# A Three-Helix Minibinder for a Mycolicibacterium DUF4226 Protein

A single tryptophan, set in a loop, marks one end of an otherwise largely helical site on the DUF4226 domain-containing protein from Mycolicibacterium. This protein was the target for a 65-residue minibinder. Every structure described here was generated by a model, and every effect on binding was predicted from those structures rather than measured.

Target sequence: MSALDGFYSTWNKARETFGAGTPDDGSQFDGSARLRQMKAGVEAAAPDARWQGTASEAYAAANKKHADIYEKLADLDQKMAAEIKNAANIVTAGRESLDRTRDWVSSLAASVPNSEAGKKMLLAIISKGMGDISEVIESSTVGMTESKGRIEALKAGYDELKTQQFAPAGGDENGKKDTQMLGDR

Starting binder: MSFEDILDSMDAAPSDGPDNPDEIIEYQEKLNKSIKEYLEFKAKQFKEFSKKSKNNLINLVFKDV

The predicted pose of the binder on its target:
Amino acid sequence: MSALDGFYSTWNKARETFGAGTPDDGSQFDGSARLRQMKAGVEAAAPDARWQGTASEAYAAANKKHADIYEKLADLDQKMAAEIKNAANIVTAGRESLDRTRDWVSSLAASVPNSEAGKKMLLAIISKGMGDISEVIESSTVGMTESKGRIEALKAGYDELKTQQFAPAGGDENGKKDTQMLGDR
Amino acid sequence: MSFEDILDSMDAAPSDGPDNPDEIIEYQEKLNKSIKEYLEFKAKQFKEFSKKSKNNLINLVFKDV
């Protein structure tokens, strides 16, 4: 296998890692604007001055908790959508860099003289191209690994809301507060 | 179920707050149901995103969904 054949084989493997087609831009993961409108609806449903006593106080506390959950969902959605977009940007930038590297190597390789000096020039061109491929892969992988850490934190945020609101049936056994609210009316 | 569909189904409850104390529990249960359904939808959405992606770098980020 020639040195140039080795370059194209390496480049093809690297380019395959970045894939083809338009990456998802994250917009279909971001419900934050509508979730914040829902939060406002919850806040508008808070008890007014006509509502007095223990039931009103318990409802106001629960109402605030619900409004806070809608805000937390909105924030999580917004941040998750941003990380999906970040991943898409890393992929697009990496593809462009790899394509430029391939074009640069191919163009210069075609113009080297058919001589011993030309053979040395070709090896230097390929060595530089191999280094550029490695730098694109490393930079992109670092960026994705950093994004992965943030996404894992966001997924834990969704899981926390899930546990907090929808505890197992055993958690429902301590639902005296809902009975108290009903009994106080 | 589409993302728009889940958001549309959630919109009905927040603006239909109780008119009197007798309606409080029903309102709260509608909100709880909506939040639960949204969280279940998000879990499915992330799993399907990971499954559909043919990009090795993007799969690195989402492969343990």

In the starting design, the binder's first helix lay against target R34 and M38. Its long second helix ran from target W51, past H66 and Y70, to F29, and its third helix lay between target F18 and I151. Each mutant was built from, and compared with, the best design so far, called the current lead.

## The second and third helices

The first mutant combined K to V at position 36, in the second helix, with L to D at position 60, in the third. Binder K36 had rested against target F166, while L60 only grazed target T141, M144 and K148. The pair was predicted to leave the binder no more or less sticky toward the target, and the starting design remained the lead. The valine still met F166, and the aspartate merely brushed K148. Position 60 was probably too peripheral for a new charge to matter much.

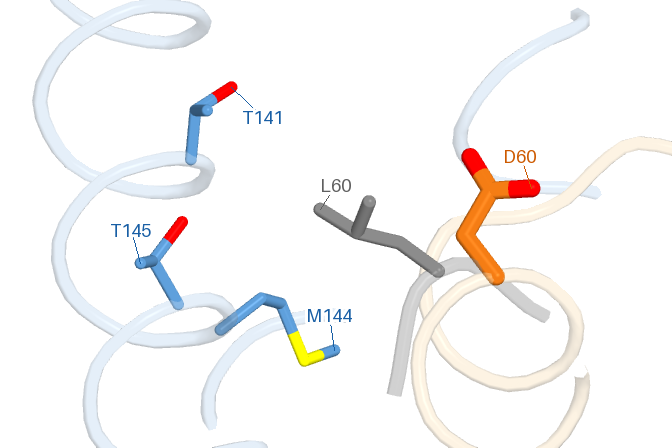
L to D at binder position 60 beside target T141, M144 and T145, with the old side chain in gray, the new one in orange and target residues in blue. The close-ups each come from a single predicted structure, whose polar contacts are dashed; the text counts only contacts that most of the models share.

The next mutation was L to A at position 57, early in the third helix, where the leucine had packed against target T17, F18 and M144. It was classified as reducing predicted affinity and was discarded. The alanine scarcely reached T17 and F18 and no longer met M144. A methyl group presumably could not fill this hydrophobic space. Distant contacts also disappeared, those of binder P14 with target M38 and G41 and of binder P18 with target W51, so the cost may not have been purely local.

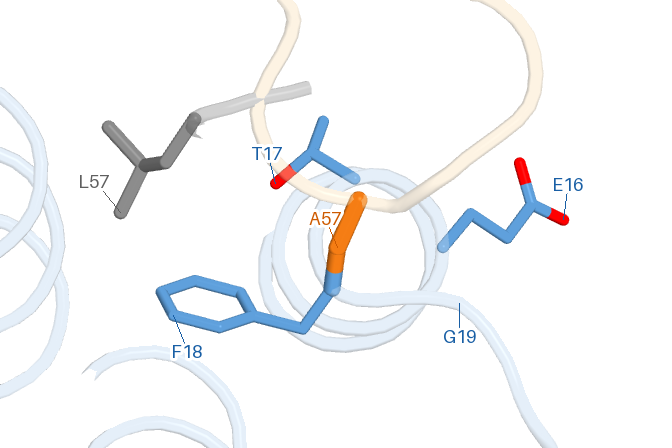
L to A at binder position 57 near target E16, T17, F18 and G19, with the old binder laid onto the new pose.

Late in the second helix, Q to E at position 45 replaced a glutamine that hydrogen-bonded to the backbone of target Q28 and lay against F29. The binder bearing it performed like the current lead in the predictions and was not kept. The glutamate stayed against F29 but lacked the hydrogen bond, consistent with a carboxylate having no hydrogen to donate. Binder E4 also lost its salt bridge to target R34. Neither interaction appeared essential.

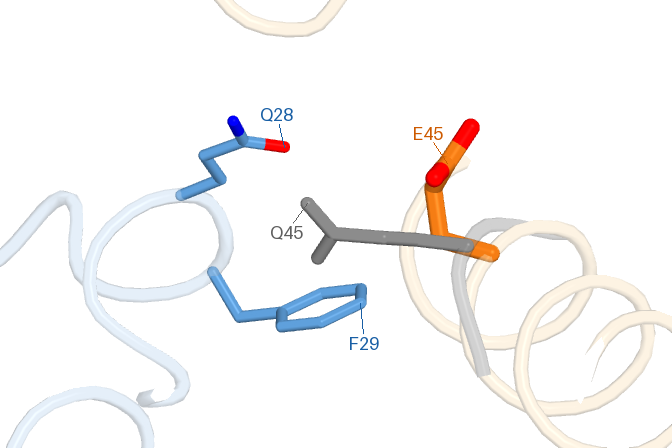
Q to E at binder position 45, with target Q28 and F29.

In the middle of that helix, I to V at position 35 shortened a side chain that had nestled against target I69, Y70 and F166. This variant was predicted to bind the target worse and was set aside. The valine retained I69 and Y70 but fell short of F166. The residues differ by only one methylene group, which suggested that this nonpolar patch rewarded the full reach of isoleucine.

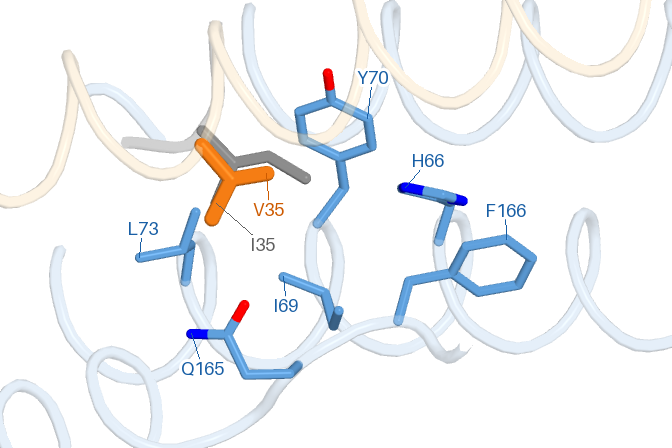
I to V at binder position 35 among target H66, I69, Y70, L73, Q165 and F166.

One turn earlier, N to S at position 32 altered a residue that hydrogen-bonded to target H66. The result was a predicted loss of affinity, and the lead was unchanged. The serine also bonded to H66, so the contacts did not explain the loss. The longer amide may have offered better geometry or covered more surface.

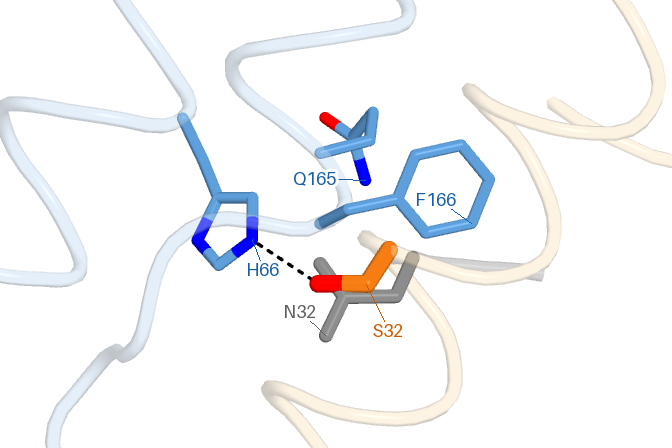
N to S at binder position 32, with target H66, Q165 and F166.

## The first helix and the two ends of the site

The following mutant paired P to V at position 14, in the first helix, with V to L at position 65, the binder's C-terminus. Binder P14 had sat against target M38 and G41, and V65 had made only glancing contact with target K155. These mutations rendered the binder stickier toward the target in the model, and both were carried forward in a new lead.

Binder V14 kept the proline's partners and added target V42 and Y70, while L65 settled against target I151 and K155. Binder L7 and M10 gained target M38 and L35, respectively, although binder L31 lost target V42. Greater hydrophobic burial was a plausible cause, and removing proline also restored a backbone amide hydrogen to the helix. Neither mutation was tested alone, so the credit could not be divided.

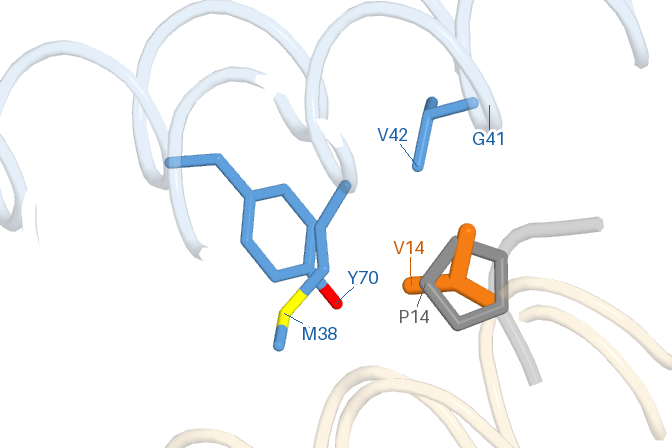
P to V at binder position 14, with target M38, G41, V42 and Y70.

Next came D to M at position 11, in the first helix, with Y to W at position 27, in the second. Binder D11 had formed a salt bridge with target R34, and Y27 had lain against target A45 and Y59. The mutant was classified as neutral for predicted affinity and was not adopted. The methionine exchanged the salt bridge for packing with target Q37 and M38, and the tryptophan additionally reached V42. Binder P18, however, left target W51 and Y59. Gains and losses may have cancelled.

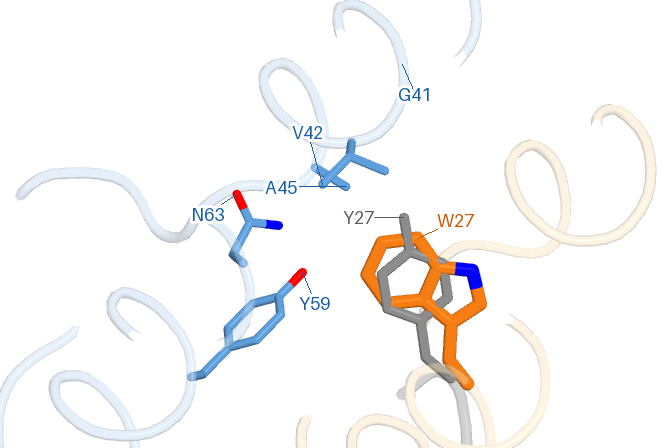
Y to W at binder position 27, with target G41, V42, A45, Y59 and N63.

Another mutant joined N to G at position 20, in the loop before the second helix, with V to F at position 61, in the third. Binder N20 had only skimmed target W51, whereas V61 packed against target M144, K148 and I151. The binder bearing both was predicted to match the current lead, which was retained. The glycine stayed marginal to W51, and the phenylalanine lay on target T141, M144 and T145. Binder N56 and L57 gained hydrogen bonds to the target backbone at E16 and T17, while binder F62 traded target I84 for A87. Binder P18 and L65 lost target Y59 and K155, respectively. The interface seemed rearranged more than enlarged.

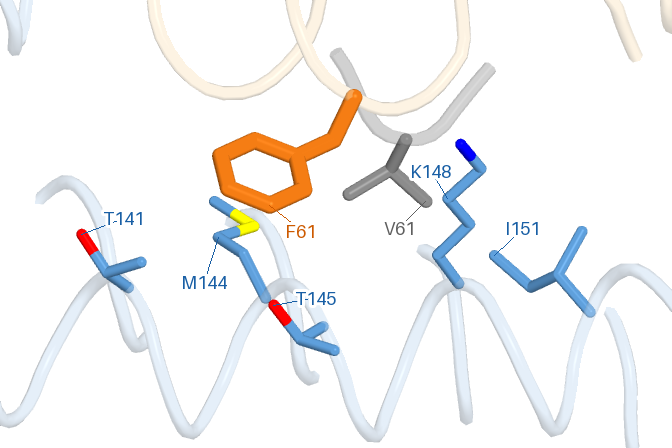
V to F at binder position 61, made alongside N to G at position 20, with target T141, M144, T145, K148 and I151.

Y to W at position 27 was then combined with V to F at position 61, again replacing the tyrosine on target A45 and Y59 and the valine on M144, K148 and I151. This variant was expected to bind the target about as well as the lead and was not kept. The tryptophan again reached V42, and the phenylalanine took up its previous partners, with a backbone hydrogen bond to target K148. Losses elsewhere, including binder L7 from target M38 and binder L39 from target L73, may have offset the added aromatic surface.

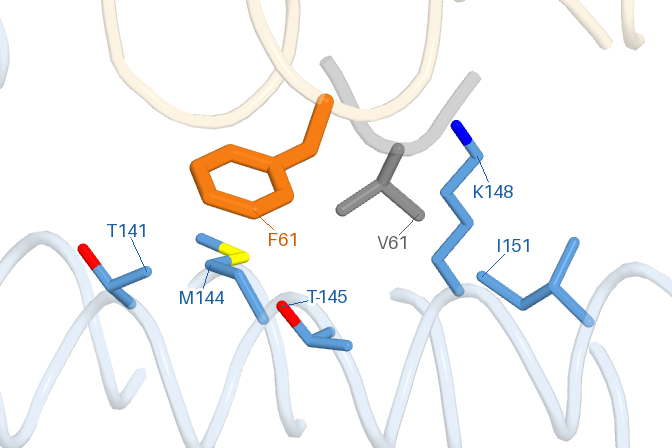
V to F at binder position 61, made alongside Y to W at position 27, with target T141, M144, T145, K148 and I151.

## The second helix and the C-terminal face

L to M at position 39 was tested with F to Y at position 49, both in the second helix. Binder L39 had been surrounded by target L73, Y158, L161, K162 and F166, and F49 had lain against target D24, F29 and I84. The prediction was parity in affinity, so the lead stood. The methionine gave up Y158 and F166 and the tyrosine gave up D24, while binder F46 gained target K155 and binder L57 gained target S140. Both replacements preserved the size and largely nonpolar character of the originals, which probably explained the tolerance.

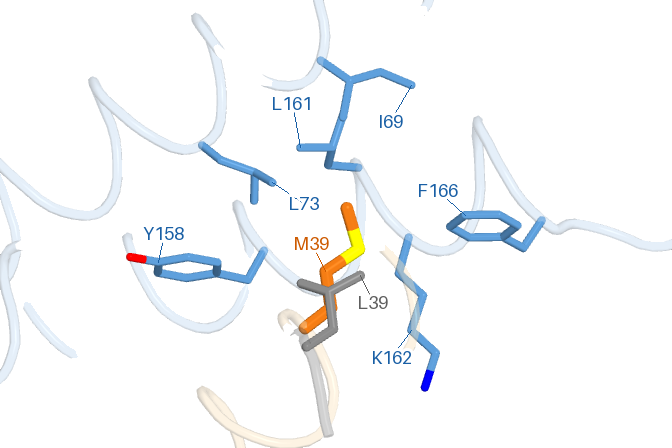
L to M at binder position 39 among target I69, L73, Y158, L161, K162 and F166.

V to F at position 61 was also made alone, removing the valine that met target M144, K148 and I151. By prediction, it made the binder neither more nor less sticky, and it was not carried forward. The ring once more lay on T141, M144 and T145. Binder L57 gained a backbone hydrogen bond with target T17, while binder F62 lost target I84 and binder L65 lost target K155. With all the phenylalanine mutants behaving alike, this surface appeared to accommodate bulk without rewarding it.

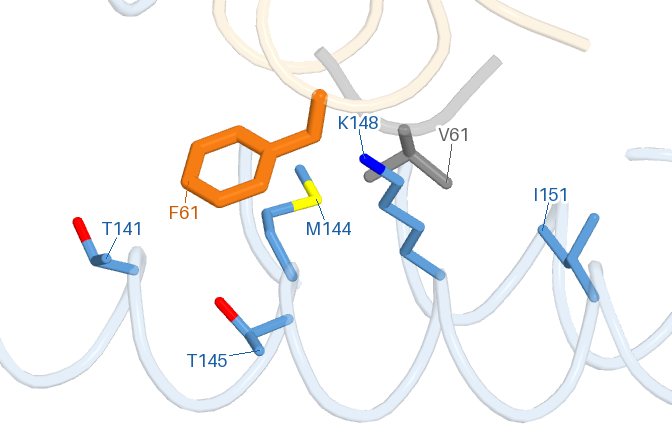
V to F at binder position 61 on its own, with target T141, M144, T145, K148 and I151.

Also in the third helix, I to E at position 58 placed a charge where the isoleucine had packed against target V91. The mutation was classified as enhancing predicted affinity, and this mutant became the current lead. The glutamate still lay against V91, presumably through its methylene groups. Binder N55 gained packing with target F18 and binder F62 with target A87, while binder L65 lost target I151. No new salt bridge appeared, and the contacts did not fully explain the gain. An unbranched side chain with a water-facing tip may have let the helix seat more comfortably.

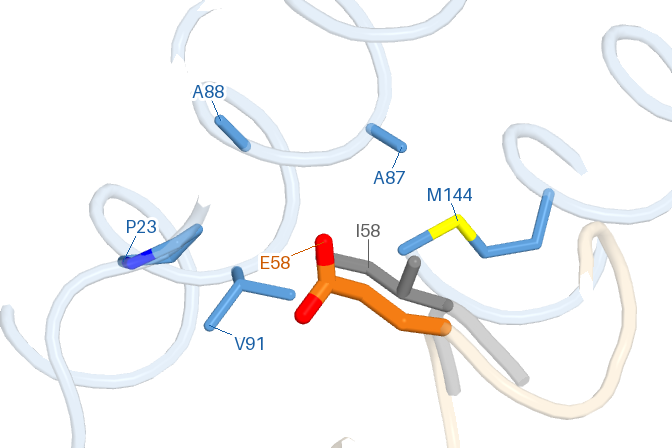
I to E at binder position 58, with target P23, A87, A88, V91 and M144.

## Polar contacts and the edges of the interface

L to D at position 7, in the first helix, was paired with N to F at position 32, in the second. Binder L7 had packed against target R34 and M38, and N32 had hydrogen-bonded to target H66. The binder bearing this pair underperformed the current lead in the predictions and was rejected.

The aspartate hardly touched R34 despite its opposite charge, and the phenylalanine lay against target F166 with no bond to H66. Binder D8 lost its salt bridge to R34, and binder F3 lost target F29 and D30. New contacts, including a hydrogen bond from binder S34 to target Y70, evidently did not compensate. Either mutation could have been responsible, although the earlier serine result also suggested a preference for asparagine at position 32.

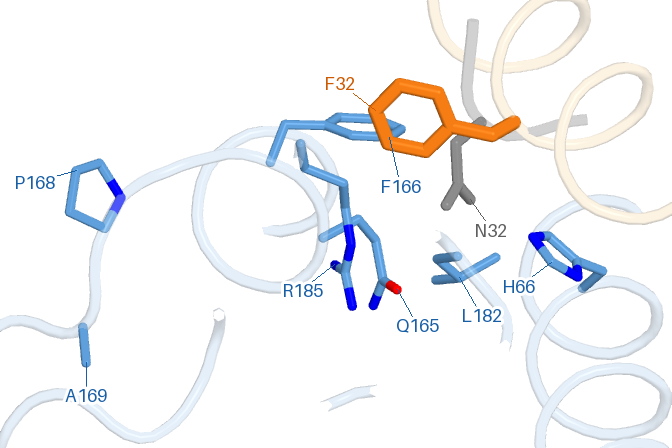
N to F at binder position 32, with target H66, Q165, F166, P168, A169, L182 and R185.

Q to E at position 45 was made again in the updated lead, where the glutamine still bonded to the backbone of target Q28 and packed against F29. The variant was predicted to bind about as well and was not retained. This time the glutamate lacked the hydrogen bond and only brushed F29, reinforcing the inference that these contacts contributed little.

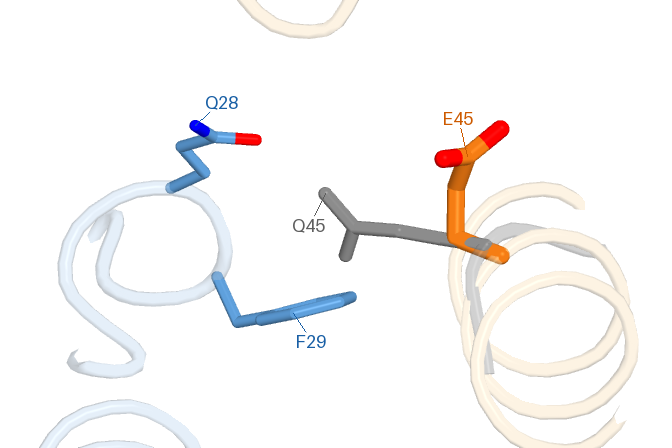
Q to E at binder position 45 in the updated lead, with target Q28 and F29.

K to H at position 33 changed a second-helix residue that had no persistent contact with the target. Predicted affinity was at parity, and the lysine was kept. The histidine found no stable partner either, as would be expected of a position outside the binding face.

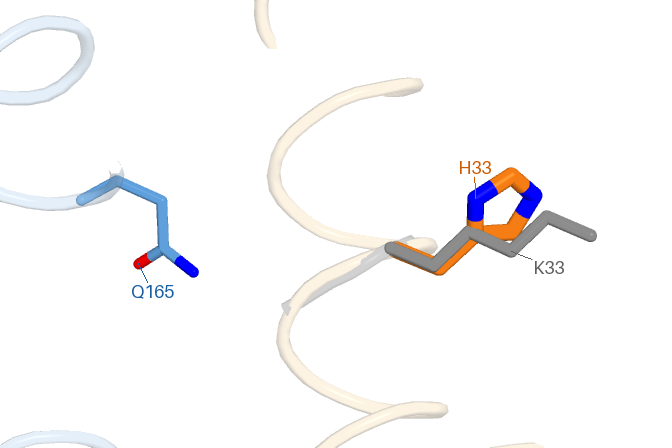
K to H at binder position 33, with target Q165.

K to L at position 36 replaced a lysine that, in this lead, also lacked a steady target contact. The mutation left the binder's modelled stickiness essentially unchanged and was not adopted. The leucine did pack against target K162 and F166, but, as with valine earlier, nonpolar contact at this edge seemed to add little.

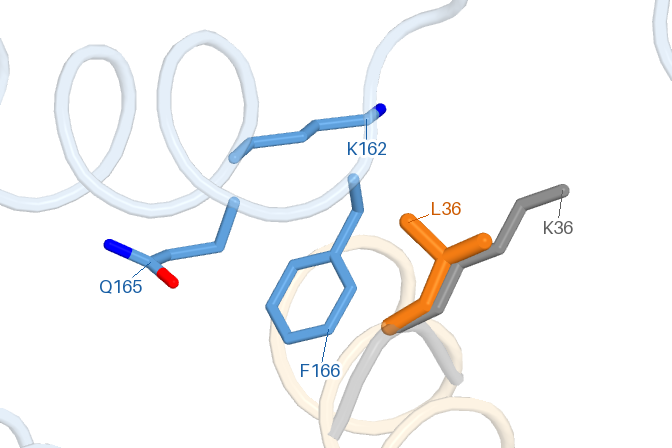
K to L at binder position 36, with target K162, Q165 and F166.

## What the target asks of a binder

The best design carried P to V at position 14, I to E at position 58 and V to L at position 65. It was predicted to bind far better than the starting design, and its interface was modelled with confidence.

Final binder: MSFEDILDSMDAAVSDGPDNPDEIIEYQEKLNKSIKEYLEFKAKQFKEFSKKSKNNLENLVFKDL

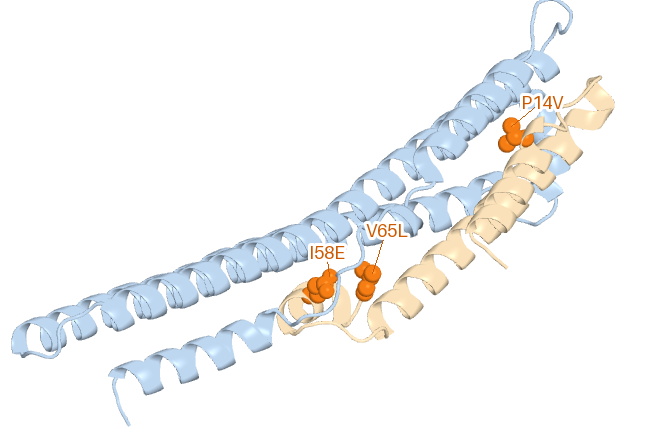
The whole final complex, with the target in pale blue, the binder in pale orange and the side chains that differ from the start as orange spheres.

The predictions favored well-fitted hydrophobic side chains along the site: isoleucine at binder position 35 against target I69 and Y70, and leucine at 57 against target T17, F18 and M144. Valine at 14, beside target M38, V42 and Y70, and leucine at 65, beside target K155, were favored as a pair. Among polar residues, the predictions preferred asparagine at 32, facing target H66, and glutamate over isoleucine at 58, beside target V91.

Binder Y38 and K42, which engaged target D77, and F46 and F62, which covered nonpolar surface around target M80 and I84, also belonged to the modelled interface. They were never mutated, so their importance remained untested.

The predictions argued against shortening the side chains at binder positions 32, 35 and 57, and against combining aspartate at 7 with phenylalanine at 32. Larger aromatics at 27 and 61, conservative exchanges at 39 and 49, and the substitutions tried at 11, 20, 33, 36, 45 and 60 were tolerated without computed benefit. Overall, the predictions favored preserving close fit at the sensitive positions over simply adding bulk or contacts.